# Substitutions in a nanobody against a Malacoplasma DUF4258 protein

The surface this nanobody covers is mainly a helical face of its target, a DUF4258 domain-containing protein from Malacoplasma. A histidine, a lysine and two acidic side chains line that face, and beside them lies a hydrophobic patch bordered by loops. The complexes are computed models, and every binding outcome is a prediction drawn from them, with nothing measured.

Target sequence: MSYYKKITDYKLTHHSNKRIRERMKIEHLEDHKIYELIEDLIKHATLEFVFPNGDRKMTNHQHHIQFVITKDNVIKTVINLKGKN

Starting nanobody: QVQLVESGGGLVQAGGSLRLSCAASRSISSFLSMGWYRQAPGKQRELVADIFSSGNTYYADSVKGRFTIARDNAKNTAYLQMNSLKPEDTAVYYCNALGDDDDFEDLWGQGTQVTVSS

This is the structural model for those sequences.
């Protein structure tokens, strides 16, 4: 017997979901693809900094994308380093 | 350029089964996802199933329990096993893949017709 397991360690707010789509130019992707993409990007990212409030900044150097993520794995914002926001 | 080639479509009686294949021209281990969408005449293209490099799968509610998606990295191929087919499953089925390149662009196959007769 196989169990299907949808694992997404991260949550998006309505605001950050919209911002991610715009800044990464992925407006055509459905939410389930976006969650899997983000999980993969963060999995291969490096920790840059932990803010005093516990939020962390992570950088995926291959794709030139930064995330600011809360202790509870809520993605607050994304920054596309290839161009200005 | 990566190519996706679908096969396995055709005409089948309601209640029957088909297995769709999608062969990629390069290693599918570099794809974040492979999956299937379908489009009936006059309707929008809709997700059927996705399988991700994580092993996670995603199905449309209308096909859960009847369709199973799998990938075979050794053959660079994804499969959609379609059981208990219904006339409403009639559509052109498109293979889709999402690479890990900088553009995050979807790759699409040409489509294969599935027709389910009552």
């Amino acid at each position: 017997m196989s169990y299907y397991k949808k694992i997404t360690d991260y949550k998006l707010t309505h605001h950050s979901n919209k911002r991610i789509r715009e800044r990464m130019k992925i407006e055509h992707l459905e939410d389930h693809k976006i969650y899997e993409l983000i999980e993969d990007l963060i999995k291969h990212a490096t920790l840059e900094f932990v803010f005093p409030n516990g939020d962390r900044k992570m950088t995926n150097h291959q794709h030139h994308i930064q995330f600011v993520i809360t202790k509870d794995n809520v993605i607050k914002t994304v920054i596309n380093l290839k161009g200005k926001n | 350029q990566v190519q996706l080639v679908e096969s396995g479509g055709g005409l089948v009686q309601a209640g029957g089964s088909l297995r769709l294949s999608c062969a990629a021209s390069r290693s599918i281990s570099s794809f974040l996802s492979m999956g299937w969408y379908r489009q009936a005449p006059g309707k929008q293209r809709e997700l059927v199933a996705d399988i991700f490099s994580s092993g996670n799968t995603y199905y449309a509610d209308s096909v859960k329990g009847r369709f199973t998606i799998a990938r075979d990295n050794a053959k660079n191929t994804a499969y959609l096993q379609m059981n208990s087919l219904k006339p409403e499953d009639t559509a052109v089925y498109y293979c889709n893949a999402l690479g890990d390149d900088d553009d995050f662009e979807d790759l699409w196959g040409q489509g294969t017709q599935v027709t389910v007769s009552s």

Numbering runs sequentially along each chain, without an antibody scheme. Initially, the binder's CDR2 sits on the helical face: F52 lies against target H32, K33 and E36, while binder S54 and N56 both hydrogen-bond to that glutamate. From CDR3, N96 and D106 engage target K33, and F104 occupies the hydrophobic patch. Each step modifies the template, meaning the best design so far.

1. After N56→M, the binder is predicted to hold the target far more loosely than the template does. Methionine cannot reproduce the asparagine's hydrogen bond to target E36, which may matter in this background. The variant has no reliable pose, so that remains an inference, and the template stays.

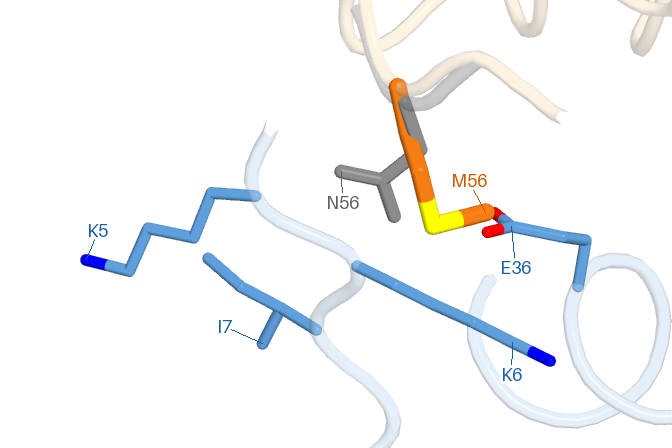
N56→M laid onto the template's pose, with the old side chain gray, the new one orange, and target K5, K6, I7 and E36 blue. Here and below, any dashes link polar atoms that lie close in one sampled model; the text counts only contacts that most of the models share.

2. In a word, the prediction for N56→L, T57→M and D101→E is worse. Leucine is close to asparagine in size but has no amide to offer target E36. Binder T57 and D101 had little or no contact to lose, though with three changes and an uncertain pose I cannot assign blame. None is kept.

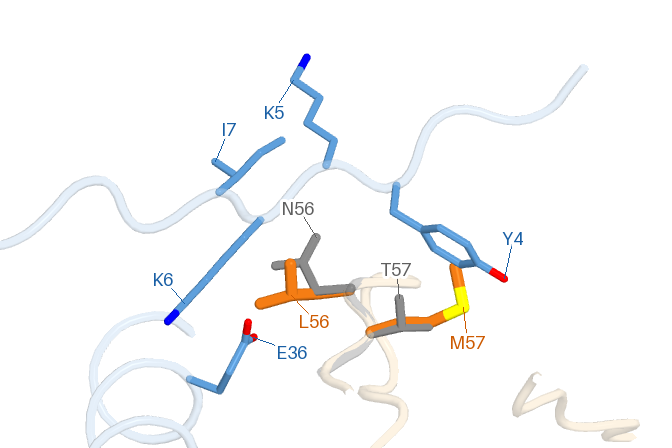
N56→L and T57→M on the template's pose, beside target K5, K6 and E36.

3. Combining S33→G, N56→V and Y59→F is expected to weaken binding. Valine again removes a hydrogen-bond donor for target E36, and glycine may loosen CDR1 where the serine grazed target K33. The model cannot place this variant with confidence, and it is dropped.

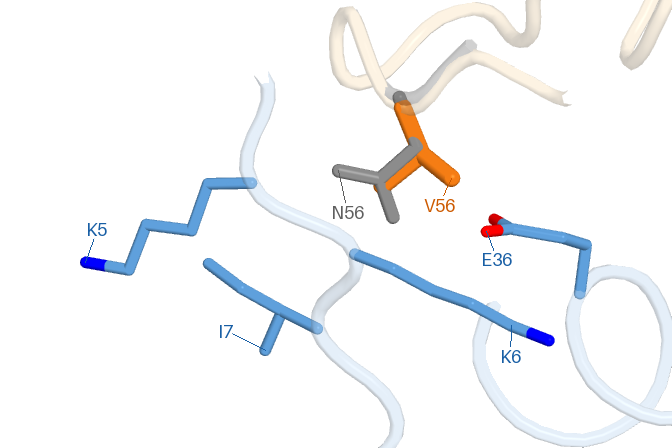
N56→V on the template's pose, near target K5, K6, I7 and E36.

4. With N56→W, T57→I and D101→Y, the modelled grip is far looser than the template's. A bulky indole replaces the small amide beside target E36, so crowding could compound the loss of the original hydrogen bond. There is no dependable pose to check this against, and the starting design remains the template.

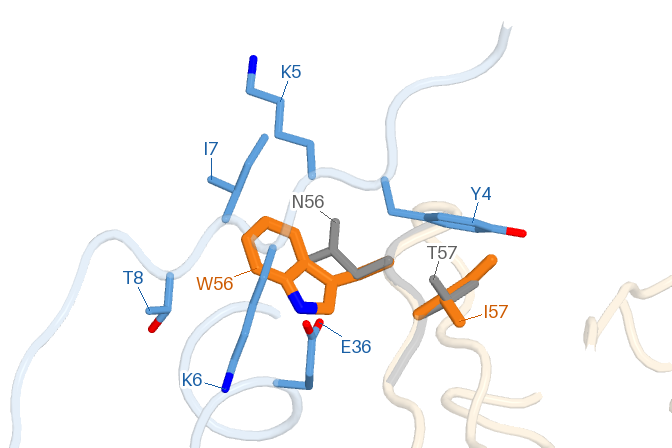
N56→W and T57→I on the template's pose, with target Y4 through T8 and E36.

5. My summary of the prediction for S54→D, N56→H and T57→A is much worse. Both CDR2 hydrogen bonds to target E36 are put at risk, and the aspartate would bring a negative charge close to that carboxylate. Repulsion is plausible, but the binding geometry is unresolved. The set is discarded.

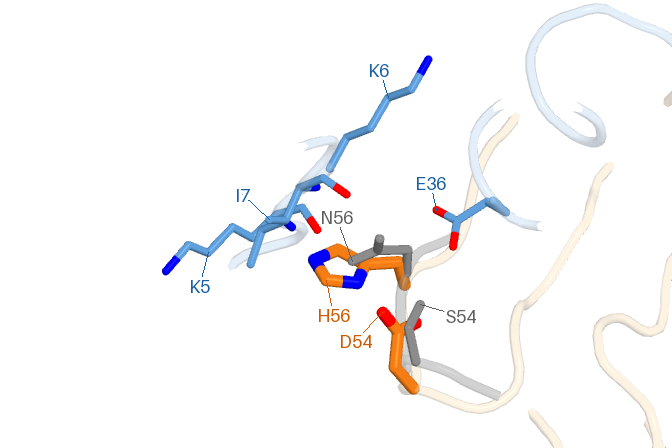
N56→H and S54→D on the template's pose, near target K5, K6, I7 and E36.

6. Together, S53→R, N56→M and D106→E are expected to improve binding greatly. Binder S53 had no steady partner, whereas arginine reaches target D40 and forms a salt bridge. M56 rests against target K6 and E36, and E106 keeps the salt bridge to target K33 while its longer chain meets target L29. Elsewhere, binder L32 eases off target E36 and D40, and binder Y37 loses its hydrogen bond to target K33. Since M56 alone was harmful in step 1, I suspect the new salt bridge, although this step cannot separate the three. All enter the new template.

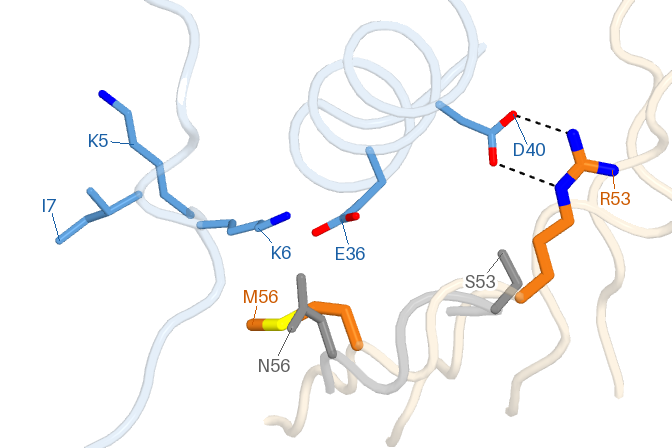
N56→M and S53→R with target K5, K6, I7, E36 and D40.

7. After L32→I, the binder is predicted to hold on more tightly than the template. In CDR1, the leucine only brushed target L37 and D40, while isoleucine settles against L37. Branching closer to the backbone probably suits this edge of the hydrophobic patch. I32 is carried forward.

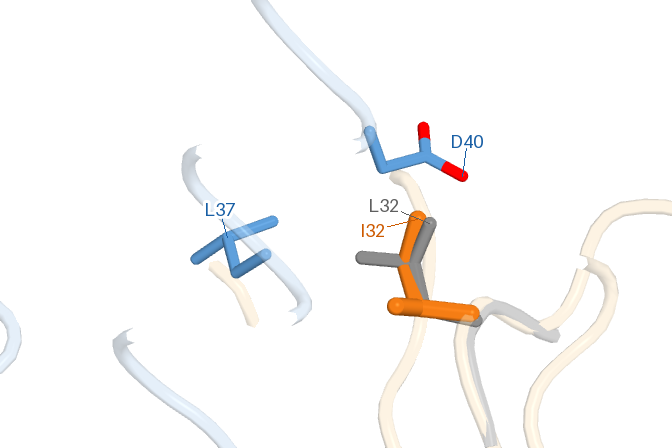
L32→I beside target L37 and D40.

8. For F104→L, the computed verdict is worse. The phenyl ring contacts target I26, L37, L41, H63 and I65, and its backbone hydrogen-bonds to target H28. Leucine retains only L37 and H63, suggesting that it is too small to span the patch. Binder S33, Y37 and D50 gain interactions with target K33, apparently without making up the loss. F104 stays.

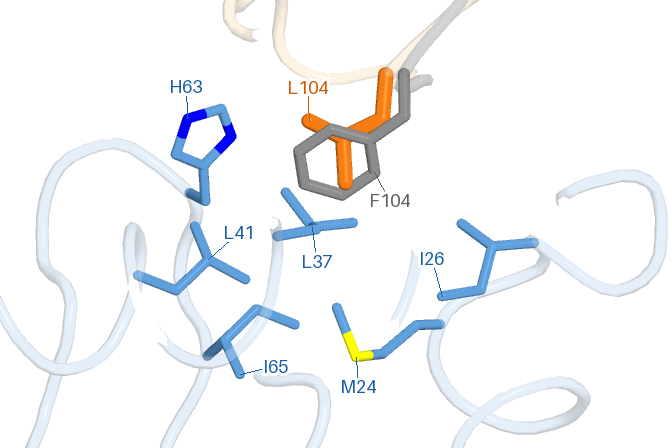
F104→L among target M24, I26, L37, L41, H63 and I65.

9. D100→Q is expected to weaken binding. This CDR3 aspartate hydrogen-bonds to Q62 and H63 in a target loop, whereas glutamine merely skims H63. Binder D50 also loses its packing against target H32. The short carboxylate seems to fit the loop better than a longer, neutral amide, so the template keeps D100.

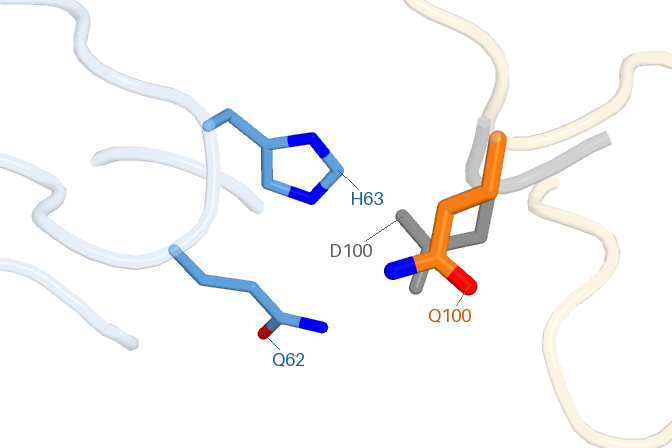
D100→Q next to target Q62 and H63.

10. With D101→S, the modelled binder holds on about as tightly as the template. Aspartate and serine both make only glancing contact with target H63, so the charge here appears dispensable. With no gain, the substitution is not adopted.

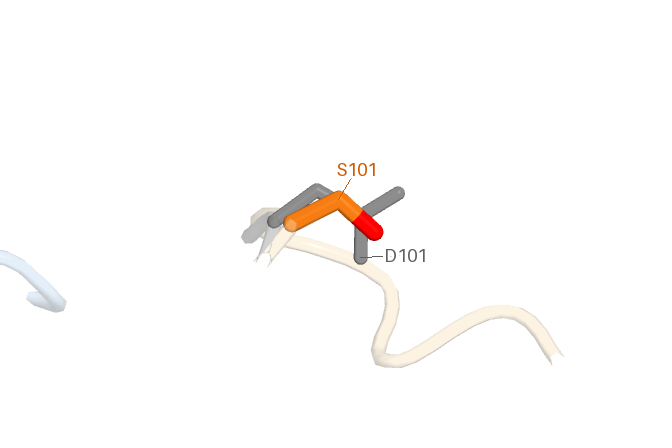
D101→S, with no target residue close enough to draw.

11. One word covers the prediction for D101→T: neutral. Threonine adds a methyl group relative to serine, yet stays at the same fringe of target H63. This position seems to have room for small polar side chains and little use for them. D101 remains.

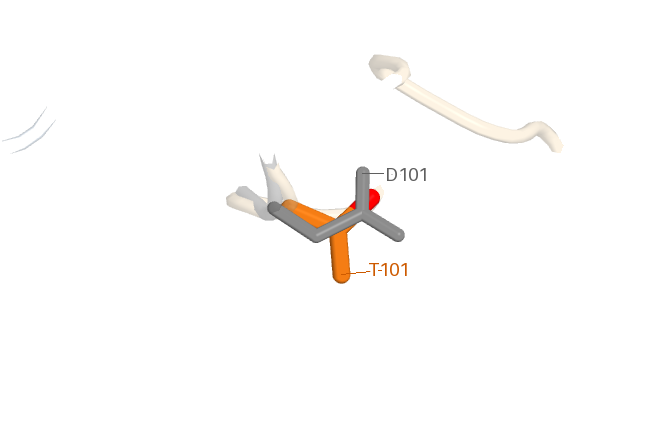
D101→T, with no target residue within drawing range.

12. D103→N is expected to leave binding much as it is. The aspartate lightly touches target H28, and asparagine adds only a faint contact with target K25. Neither makes a firm interaction, which probably explains why removing the charge matters so little. The template is unchanged.

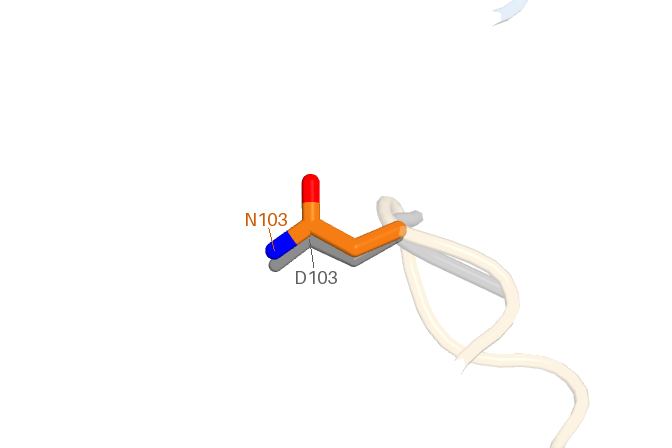
D103→N, without any target residue near enough to show.

13. After D102→P, the predicted hold is about the same as the template's. Proline gives up the contact with target K82, and binder F104 loses its backbone hydrogen bond to target H28. Meanwhile binder D103 packs against and hydrogen-bonds to target H63, and binder M56 picks up target K5. The gains and losses may cancel, and proline is not retained.

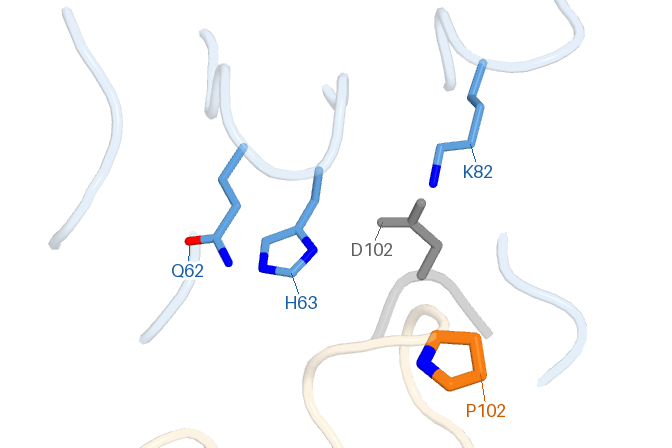
D102→P with target Q62, H63 and K82.

14. I would sum up the computed result for D100→N, D101→I and F104→Y as far worse. Asparagine alters the group that hydrogen-bonds to target Q62 and H63, while tyrosine would push a hydroxyl toward the hydrophobic patch around target L37. Either could be costly, and the isoleucine cannot be excluded. No trustworthy pose emerges, and all three are dropped.

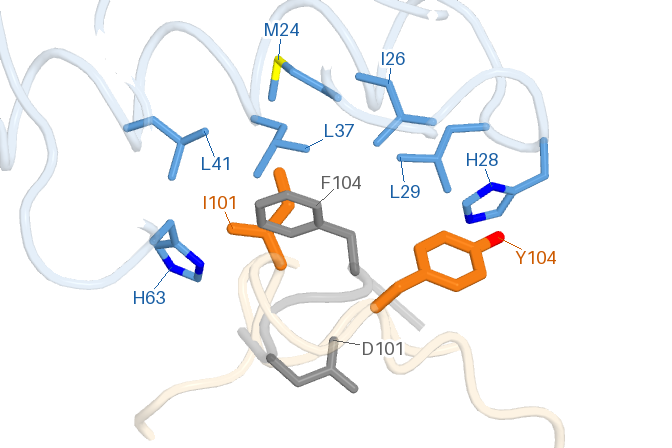
F104→Y and D101→I on the template's pose, with target residues including I26, L37, L41 and H63.

15. R53→S is expected to weaken binding sharply. Restoring the original serine removes the salt bridge to target D40, and the model no longer finds a convincing pose. Binder M56 and E106 are still present, so this isolates the arginine and supports a major role for it in step 6. It may supply the anchor that makes methionine at 56 tolerable. R53 stays.

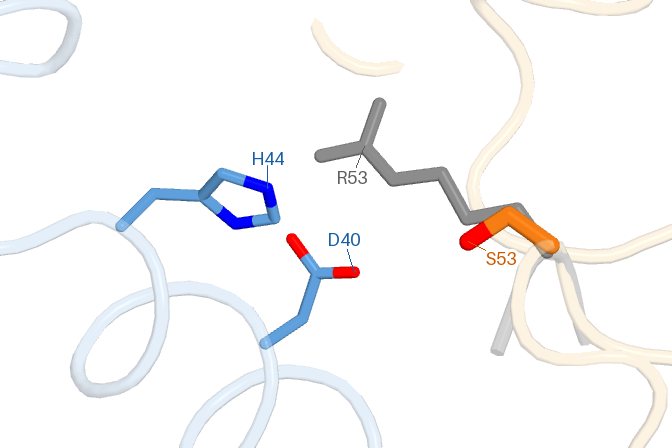
R53→S on the template's pose, facing target D40 and H44.

16. With D102→E, the binder's computed grip roughly matches the template's. Both acidic side chains lie against target K82, and the flexible lysine can presumably accommodate the extra methylene. The template keeps its aspartate.

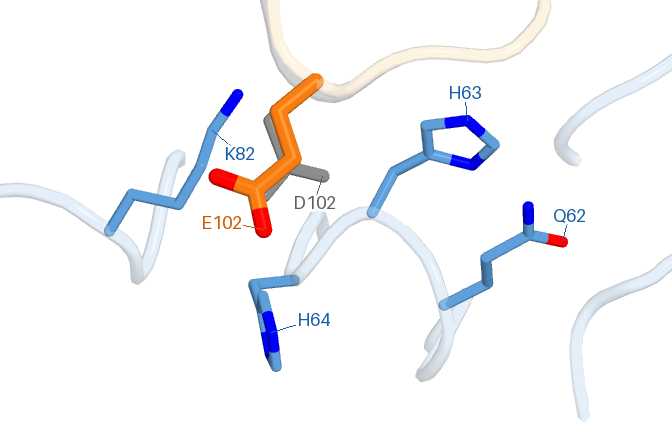
D102→E near target Q62, H63, H64 and K82.

17. In a word, the prediction for G99→L is better. Neither residue touches the target consistently, so direct contacts do not explain the gain. Replacing glycine might restrict CDR3 to conformations that suit binding, but that is conjecture. L99 joins the template.

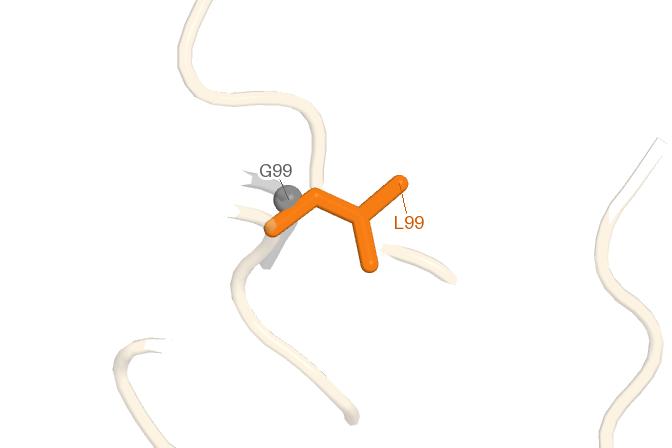
G99→L, with no target residue close enough to appear.

18. The combination of S54→P, T57→G and D102→L is expected to weaken binding greatly. In this template D102 forms a salt bridge with target K82, and leucine keeps the contact without the charge pairing. Binder position 54 trades faint contacts with target K6 and E36 for one with K43, while 57 still has no steady partner. Binder M56 and L98 also lose their packing against target E36 and K33, respectively. Proline and glycine may distort CDR2, but their effect cannot be separated from the lost salt bridge. None is kept.

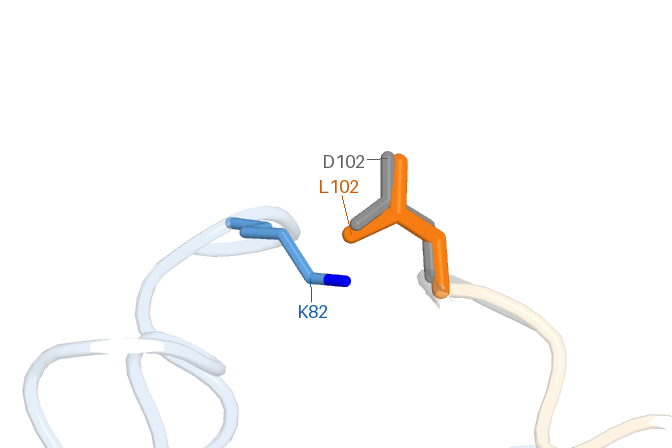
D102→L beside target K82.

The best design is the template from step 17, carrying L32→I, S53→R, N56→M, G99→L and D106→E. It is predicted to bind far better than the starting nanobody, with a confidently modelled interface.

Final sequence: QVQLVESGGGLVQAGGSLRLSCAASRSISSFISMGWYRQAPGKQRELVADIFRSGMTYYADSVKGRFTIARDNAKNTAYLQMNSLKPEDTAVYYCNALLDDDDFEELWGQGTQVTVSS

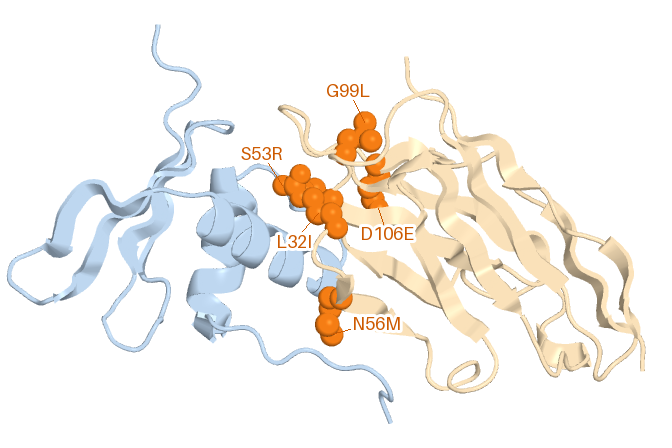
The final complex, with the target pale blue, the binder pale orange and the side chains that differ from the start as orange spheres.

For this target, the predictions favor complementary charges around a well-filled hydrophobic patch. The clearest preferences are arginine at binder position 53 for target D40, phenylalanine at 104 for target I26, L37, L41 and H63, and aspartate at 100 for target Q62 and H63. Isoleucine at 32 adds packing against target L37, and leucine at 99 helps without steady contact. Acidic side chains at 102 and 106 pair with target K82 and K33, although proline at 102 was tolerated in one background. Binder Y37, L47, D50, F52, Y58, N96 and L98 cover target L29, E30, H32, K33 and E36, but no alternatives to them were tried.

The models argue against shrinking binder F104, exchanging D100 for glutamine or removing R53. Every variant that replaced N56 without R53 present also fared worse, as did both combinations that altered S54. The peripheral binder positions 101 and 103 accept small polar substitutions, with no predicted benefit.